Mutations in an antibody Fv designed against UDP-glucose 4-epimerase

The target is UDP-glucose 4-epimerase from Burkholderiaceae, represented by this sequence: MTLSGTVVERHWTVSADTSPVPGGFACTIRVSHDGAGGSFAHEFKHFKTFCSEREAVLDGLREGMLWIEQKLSKTFSM

The starting Fv, with VH and VL each numbered sequentially, is: VH: QVQLQESGPGLVKPSQTLSLTCSFSGFPQSVAAMTVGWIRQPSGKGLEWLAYIDYDDREYYNPSLKSRLTISKDTSKNQVSLKITSVTAADTAVYFCARLDEFNFDYWGQGTLVTVSS VL: DIQMTQSTSSLSASVGDRVTITCRASQRISFFFAWYQQKPGKAVKLLIYYATNLQSGVPSRFSGSGSGTDYTLTISSLQQEDFATYFCQQSLKYPWTFGQGTKLEIK

Structure prediction before any mutation:
């Protein structure tokens, strides 16, 4: 575990954590939601291997925020 | 002292392919280690992001234009290129290349005007 | 697409004035936000990245603030060389989008 970052967006939390791998750094993204009806958590890996831990955390946070938006968008479709 | 320089045809006829090249000088790293994007600005209008290509040669495109765009690197010439197929008058703009660093365009070229006209 | 709106297209001010330029995003974008300066015939210049961070080589009279959907660029004491058009940009969601620009004119 080398670097991590977190963004809180209303009831959602996005975190990104790096780990060293051959060729650079991998990023694990965690999204969670805590609401009146219960909690939700989902974890996935970023598809890139990064040269920089800073870039890995930043892009991980971005992908996590985009994942949340897609969920909310499809929920309110129609 | 670092510099990006766009090069393009100036004038292109409708339905043709627009080809643009970005050259790099004064940077300590080669284009192979860079992330580079293209942005355009039609006369009197705002900026429109087109594409970028990262240091792993992954290509990212504006979804509204993706079917017409191709971005590529030529590491032997230290250049990045953009092609736009089937151009119309709506593609008339100043075209900029820019280096991307952690999602910020930190160095830009001066831009090159491309006019699409019969 | 995320729309970036700069409500003021043109702004006049005098050397020494404190100037603020605003930008609103159509959805929350956190710190995936930057300010750029464009002068005629010159390369575009990055001023502020991640909403609040001053780019190296940019004078300290420039500052950025804001979060969520509302962002502000401030020039604390306007100089002659600050005559330019200023653009905001979001980098959260493709396509990355820019505001339409605010032209700053020196009286």
């Amino acid at each position: 575990m080398t670097l991590s970052g977190t963004v809180v967006e209303r009831h959602w939390t996005v975190s990104a954590d790096t780990s060293p791998v051959p060729g650079g750094f991998a990023c694990t993204i965690r999204v969670s939601h805590d609401g009146a009806g219960g909690s939700f958590a989902h974890e996935f890996k970023h598809f890139k291997t990064f040269c920089s831990e800073r870039e890995a955390v930043l892009d991980g946070l971005r992908e996590g925020m985009l994942w949340i938006e897609q969920k909310l968008s499809k929920t309110f479709s129609m | 002292q670092v510099q990006l320089q766009e090069s393009g045809p100036g004038l292109v006829k409708p339905s043709q392919t627009l080809s643009l090249t970005c050259s790099f000088s004064g940077f300590p790293q080669s284009v192979a280690a860079m992330t580079v994007g293209w942005i355009r600005q039609p006369s009197g209008k705002g900026l429109e992001w087109l594409a970028y290509i990262d240091y792993d040669d992954r290509e990212y495109y504006n979804p509204s234009l993706k079917s017409r765009l191709t971005i590529s690197k030529d590491t032997s010439k230290n250049q990045v290129s953009l092609k736009i197929t089937s151009v119309t008058a709506a593609d008339t703009a100043v075209y900029f290349c820019a280096r991307l660093d952690e999602f910020n365009f930190d160095y830009w070229g001066q831009g090159t005007l491309v006019t699409v006209s019969s | 697409d995320i729309q970036m709106t700069q409500s003021t297209s043109s702004l006049s001010a005098s050397v020494g004035d404190r100037v603020t330029i605003t930008c609103r995003a159509s959805q929350r974008i956190s710190f995936f936000f930057a300010w750029y300066q464009q002068k005629p015939g010159k390369a575009v210049k990055l001023l502020i990245y991640y909403a609040t961070n001053l780019q190296s080589g940019v004078p300290s009279r420039f500052s950025g603030s804001g979060s969520g959907t509302d962002y502000t660029l401030t020039i604390s004491s306007l100089q002659q060389e600050d005559f330019a058009t200023y653009f905001c940009q979001q980098s959260l969601k493709y396509p990355w989008t820019f505001g339409q620009g605010t032209k700053l004119e020196i009286k």

All structures and binding outcomes described here are computational predictions, and none comes from an assay.

The first mutant, VH R58I, shows a large decline in predicted affinity from the starting design, which serves as the template until a mutant improves on it. In the template, VH Arg58 of CDR-H2 rests against target Lys48. With the shorter, branched isoleucine, the Fv cannot be placed reliably on the target, so there are no new contacts from which to explain the decline. The mutation is set aside.

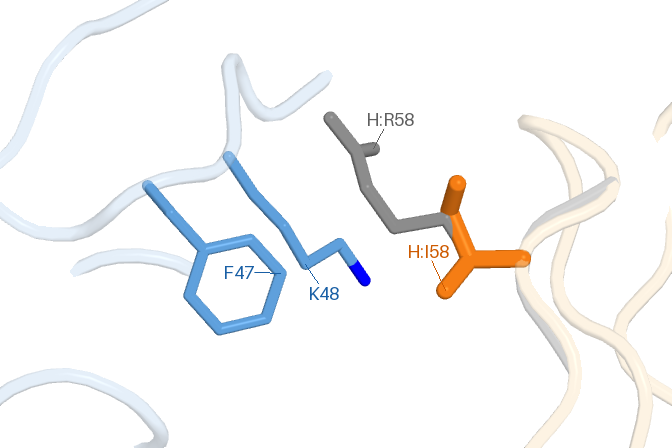
VH R58I is overlaid on the template pose near target Phe47 and Lys48, with the old side chain in gray, the new one in orange and target residues in blue. In every panel, a dashed line is a polar contact in that particular model; the discussion ignores those that don't recur across predictions.

With VH F103L present, the binder's hold on the target is expected to tighten. VH Phe103, in CDR-H3, lies against the helical target residues Leu58, Asp59 and Arg62, whereas leucine only grazes the first two. Reduced contact does not itself explain a gain, although a smaller aliphatic side chain may fit more easily beside this partly charged surface. This mutant becomes the template.

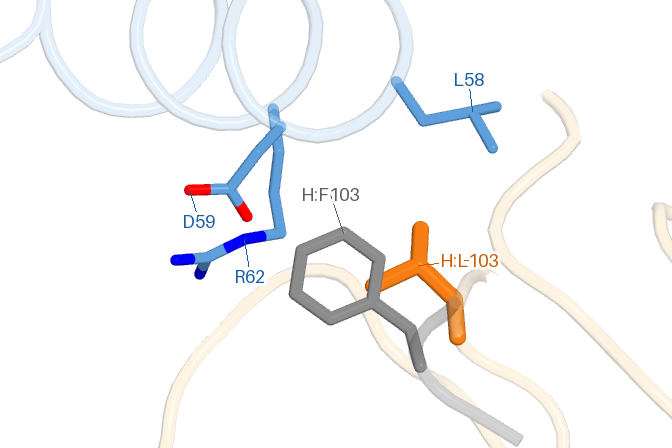
VH F103L is shown with target Leu58, Asp59 and Arg62.

Computationally, the binder carrying VL K93R binds less well than the template. VL Lys93, in CDR-L3, leans on target Leu66 and Glu69 and forms a salt bridge with the latter. Arginine keeps only the leucine contact, and neighbouring VL Leu92 loses its packing against target Met65. Since the charge is conserved, the geometry of lysine probably suits this ion pair better. Lysine is retained.

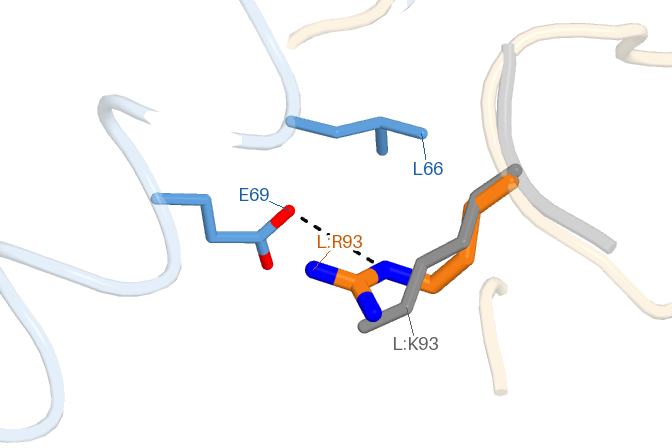
VL K93R is shown with target Leu66 and Glu69.

The predicted effect of VL R28K on binding is negative. VL Arg28, in CDR-L1, forms a salt bridge with target Glu9 while sitting near the like charge of target Arg10. Lysine preserves the bridge, packs against the glutamate and no longer lies close to that positive charge. These apparently benign changes do not account for the loss, and the template keeps arginine.

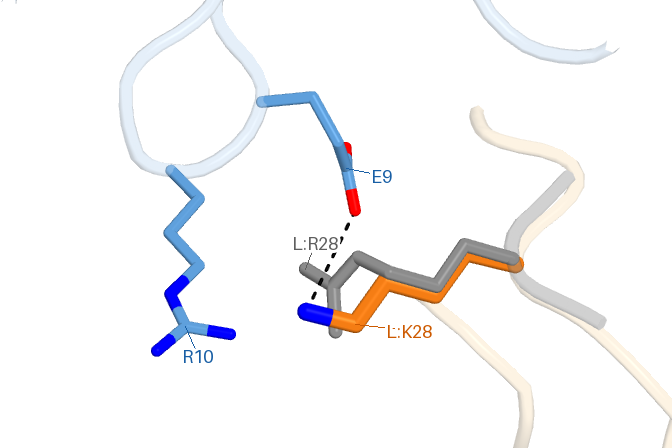
VL R28K appears beside target Glu9 and Arg10.

For VL S91N, modelled affinity improves over the template. Serine and asparagine at this CDR-L3 position both make only marginal contact with target Arg62. Elsewhere, VH Leu103 settles against target Leu58, while VL Tyr94 loses its packing against target Arg62. The benefit may therefore be indirect, with the larger amide adjusting how the neighbouring loops sit. The mutation joins VH F103L in the template.

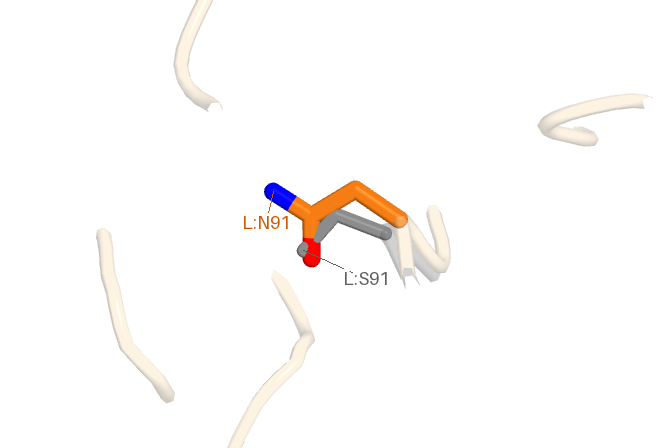
VL S91N is shown with no target residue near enough to be drawn.

When VH R58W is present, the binder's hold is predicted to loosen greatly. VH Arg58 now lies along both Phe47 and Lys48 in a target loop, and the tryptophan mutant yields no dependable model of the complex. A rigid indole may be hard to accommodate where a flexible side chain lay, but no contacts are available to confirm this. The template is unchanged.

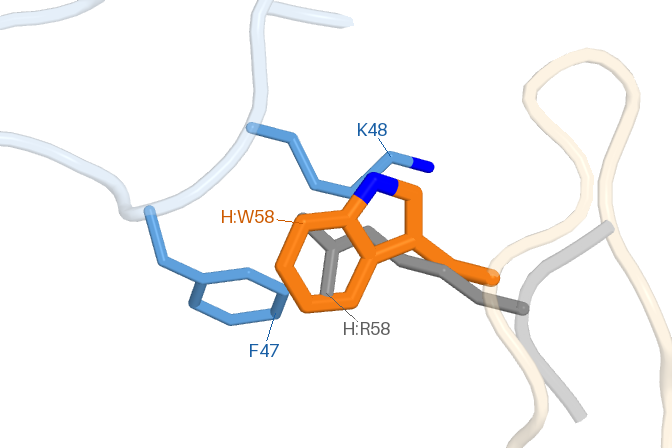
VH R58W is shown with target Phe47 and Lys48.

In the computed comparison, VH Y55H binds far less favourably than the template. VH Tyr55, in CDR-H2, packs against target Cys51 and Glu55, hydrogen bonding to the backbone of the first and also to the second. Histidine retains only the packing on the cysteine. Contacts with target Phe47 and Lys48 rearrange around VH Arg58 and VH Tyr60, and VL Phe31 leaves target Leu58. The smaller ring seems unable to span the same partners, so tyrosine stays.

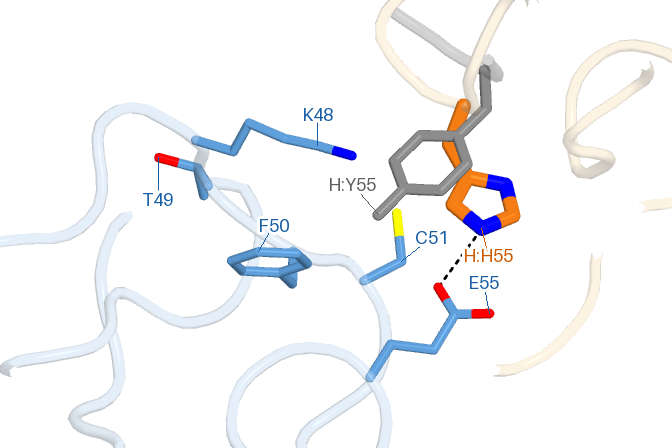
VH Y55H appears with target Lys48 through Cys51 and Glu55.

Together, VH Y55V+R58Y+E102Q have a strongly negative effect on predicted binding. VH Val55 makes no stable target contact, although VH Tyr58 preserves the packing against target Phe47 and Lys48. In CDR-H3, VH Gln102 still touches target Leu58 but lacks the charge for glutamate's salt bridge to target Arg54. VH Asp56 gains a bridge to target Lys48, while VL Gln27 and VL Phe31 lose contacts. The lost polar bonds are plausible causes, but no single mutation can be blamed, and none is kept.

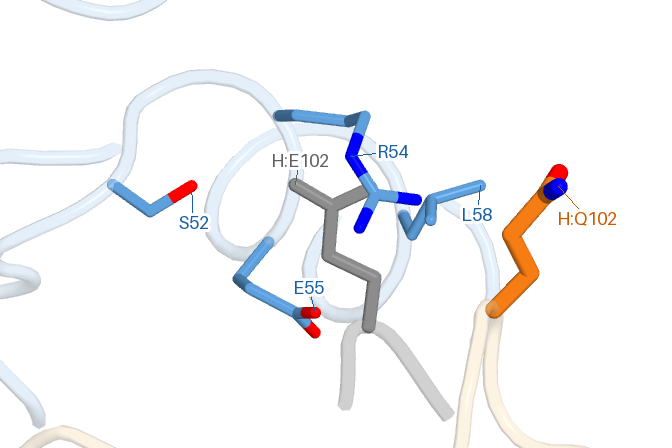
VH E102Q, one of the three mutations, is shown with target Arg54, Glu55 and Leu58.

Predicted affinity for VH R58K falls far below that of the template. Where arginine packs against target Phe47 and Lys48, lysine merely brushes the phenylalanine. Across the interface, VL Ser30 and VL Lys93 lose their packing against target Met65 and Glu69, respectively. Positive charge alone thus appears insufficient to replace arginine in this template, and the mutation is discarded.

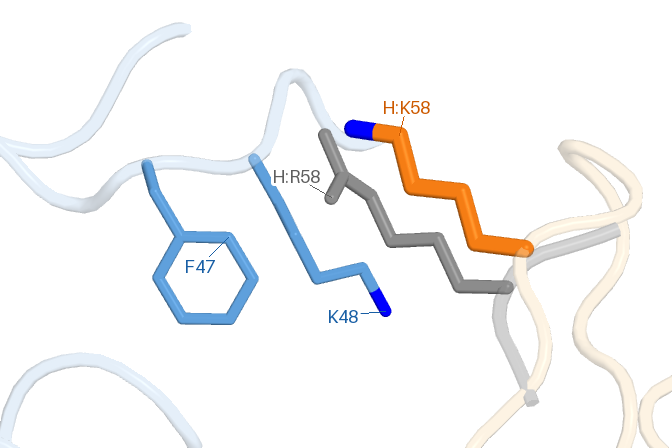
VH R58K appears beside target Phe47 and Lys48.

With VH Y55N in place, the hold on the target is expected to weaken sharply. Asparagine has no persistent contact, giving up tyrosine's packing and hydrogen bonds at target Cys51 and Glu55. The backbone of VH Glu102 gains a hydrogen bond to target Glu55, but VH Asp101 also comes near that like charge. As with histidine, hydrogen bonding capacity seems of little use without sufficient reach. The template stands.

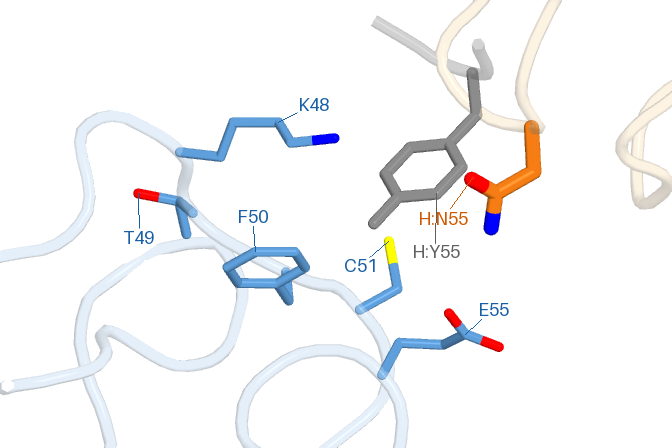
VH Y55N is shown with target Lys48 through Cys51 and Glu55.

Computationally, the binder carrying VH E102K + VL K93S+Y94F binds much worse than the template. In the template, VH Glu102 pairs with target Arg54, VL Lys93 pairs with target Glu69, and VL Tyr94 skims target Arg62. The mutant has no trustworthy bound arrangement. Reversing one charge and removing another would presumably break both salt bridges, though the three mutations cannot be judged separately. All are dropped.

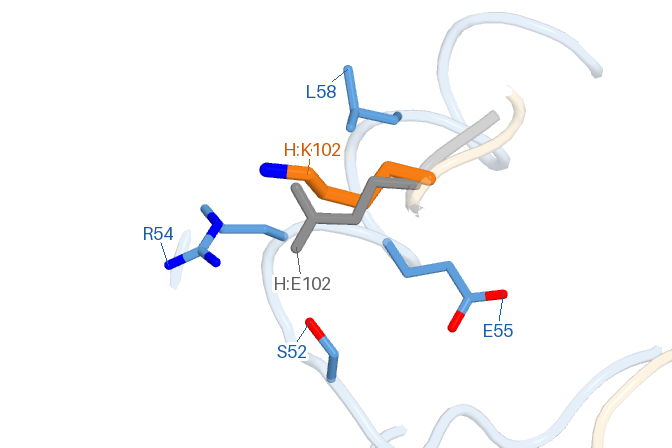
VH E102K, from the triple mutant, is overlaid on the template pose near target Arg54, Glu55 and Leu58.

The modelled effect of VL L92D on binding is strongly negative. VL Leu92, in CDR-L3, nestles against target Arg62, Met65 and Leu66, and its backbone hydrogen bonds to that arginine. The aspartate mutant cannot be positioned with confidence. A likely reason is the cost of stripping water from a carboxylate on a largely nonpolar helical patch, even with an arginine nearby. Leucine is retained.

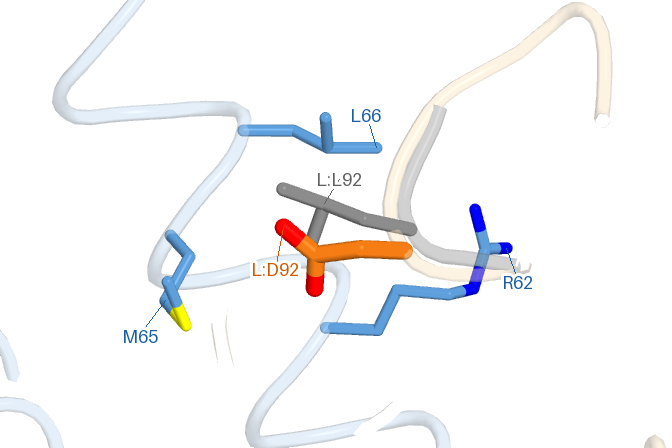
VL L92D is overlaid on the template pose near target Arg62, Met65 and Leu66.

VL N91D brings a steep decline in predicted affinity. VL Asn91 scarcely reaches target Arg62, yet its replacement leaves the binding mode unresolved, so direct contacts explain little. Aspartate is almost the same size as asparagine, and both serine and asparagine support a modelled complex, which suggests that negative charge is poorly tolerated here. The template keeps asparagine.

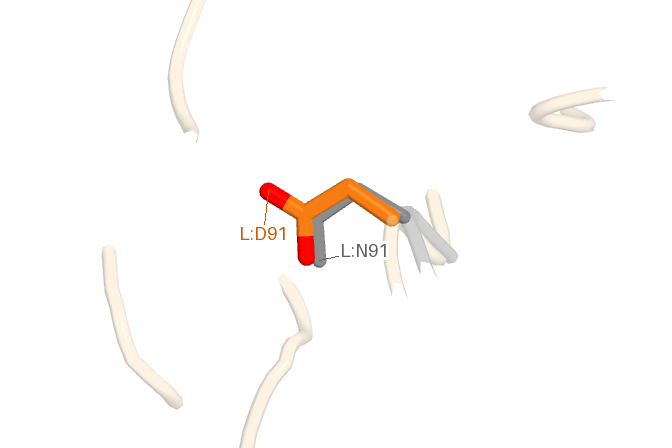
VL N91D is overlaid on the template pose, with no target residue close enough to appear.

Provided VH Y55R+Y60G + VL R28K are present, the predicted hold loosens greatly. These mutations replace the tyrosine bonded to target Cys51 and Glu55, a second CDR-H2 tyrosine lightly touching target Phe47 and Lys48, and the arginine paired with target Glu9. No reliable complex emerges. VL R28K was unfavourable alone, as were other replacements of VH Tyr55, but the share of each mutation here is unknown. None is carried forward.

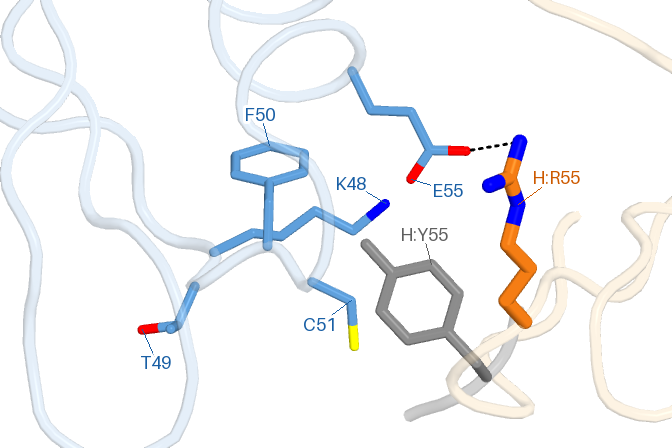
VH Y55R, from the triple mutant, appears with target Lys48 through Cys51 and Glu55.

By computation, the binder carrying VH D56N+R58I+D101V binds more favourably than the template. In CDR-H2, VH Asp56 only grazes target Thr49, whereas asparagine hydrogen bonds to its backbone. VH Ile58 keeps arginine's contact with target Phe47 but not with target Lys48. In CDR-H3, neither VH Asp101 nor its valine replacement contacts the target steadily. VH Leu103 shifts from target Leu58 to Asp59, and VL Tyr94 regains its packing against target Arg62.

The new hydrogen bond may help, as may the removal of acidic groups from loops facing target Glu55, but no mutation can take the credit alone. Because VH R58I by itself was strongly unfavourable in the starting design, its effect appears to depend on the surrounding sequence. All three mutations enter the template.

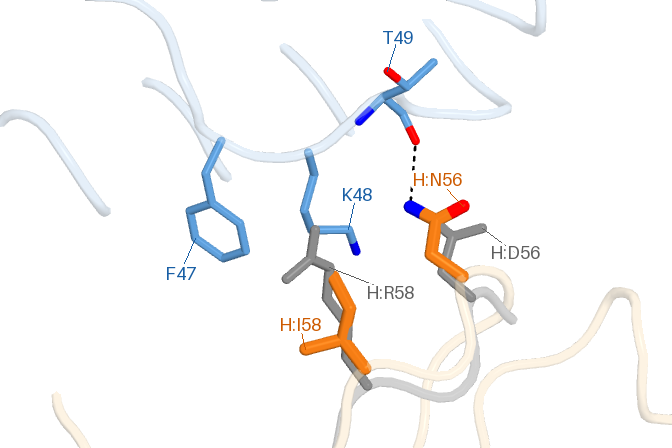
VH R58I and VH D56N are shown with target Phe47, Lys48 and Thr49.

On this new template, the predicted effect of VH Y55N is strongly negative. VH Tyr55 now packs against target Phe50 as well as Cys51 and Glu55, with its hydrogen bonds intact, while asparagine hardly reaches the cysteine. The VH Glu102 backbone again gains a bond to target Glu55, and VL Gln27 loses its bond to target Glu69. The preference for tyrosine seems to survive the changes around it, and tyrosine is kept.

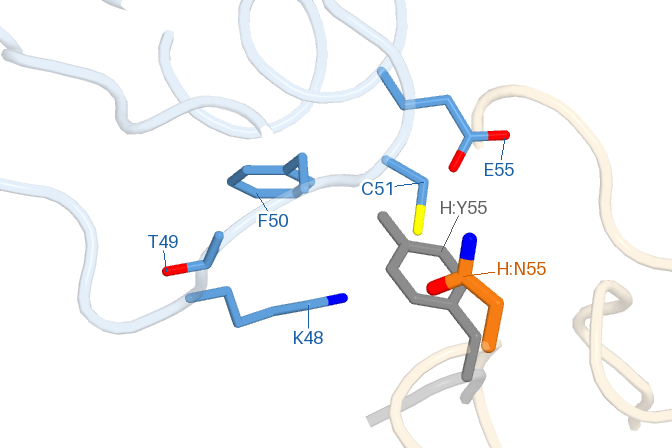
VH Y55N is drawn beside target Phe50, Cys51 and Glu55.

For VH L103R, computed affinity drops far below that of the template. VH Leu103 rests against target Asp59, which might seem to invite a salt bridge, but the arginine mutant gives no credible placement on the target. Its long, charged side chain may fit poorly or be repelled by nearby target Arg62. Leucine remains.

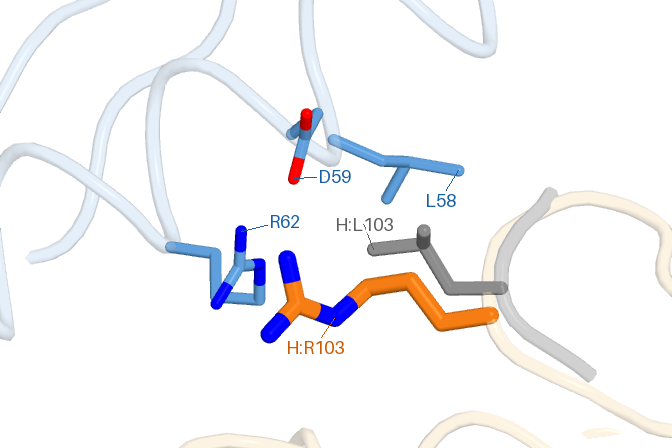
VH L103R is overlaid on the template pose near target Leu58, Asp59 and Arg62.

The best design overall carries VH D56N+R58I+D101V+F103L and VL S91N. Its interface is modelled with confidence, and it is predicted to bind far better than the starting Fv.

Its sequence is: VH: QVQLQESGPGLVKPSQTLSLTCSFSGFPQSVAAMTVGWIRQPSGKGLEWLAYIDYNDIEYYNPSLKSRLTISKDTSKNQVSLKITSVTAADTAVYFCARLVELNFDYWGQGTLVTVSS VL: DIQMTQSTSSLSASVGDRVTITCRASQRISFFFAWYQQKPGKAVKLLIYYATNLQSGVPSRFSGSGSGTDYTLTISSLQQEDFATYFCQQNLKYPWTFGQGTKLEIK

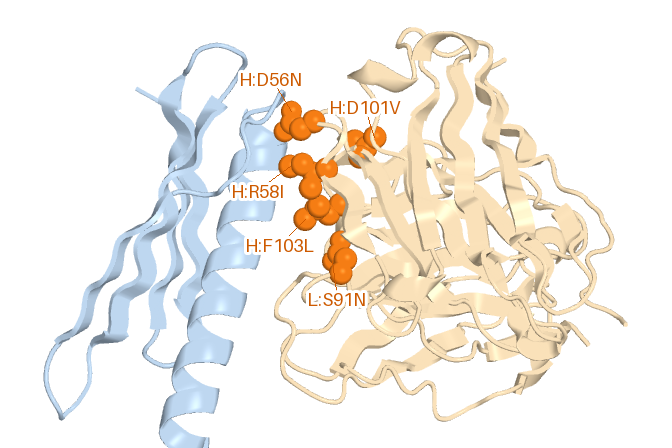
The whole final complex is shown with the target in pale blue, the binder in pale orange and the side chains that differ from the start as orange spheres.

Against this target, the predictions favour a binder that engages both the loop from Phe47 to Cys51 and the helical surface from Arg54 to Glu69. The clearest preference is for VH Tyr55, which combines aromatic packing with hydrogen bonds to target Cys51 and Glu55. On the helical surface, nonpolar VL Leu92 is favoured against target Arg62 and Leu66, and VH Leu103 is preferred to phenylalanine or arginine. VL Phe31, Phe32 and Tyr50 cover the patch around target Leu58 and Leu61, although no mutant tests them. Complementary charges complete the interface, with VL Lys93 at target Glu69, VL Arg28 at target Glu9, VH Glu102 at target Arg54 and VH Asp54 at target Lys48. Of these, only the VL pairs are probed by single mutations.

The predictions also favour neutral asparagine at VL position 91, and VH Asn56, Ile58 and Val101 taken as a set. They disfavour replacing VH Tyr55, changing VH Arg58 on its own, placing aspartate at VL position 91 or 92, and treating lysine and arginine as interchangeable.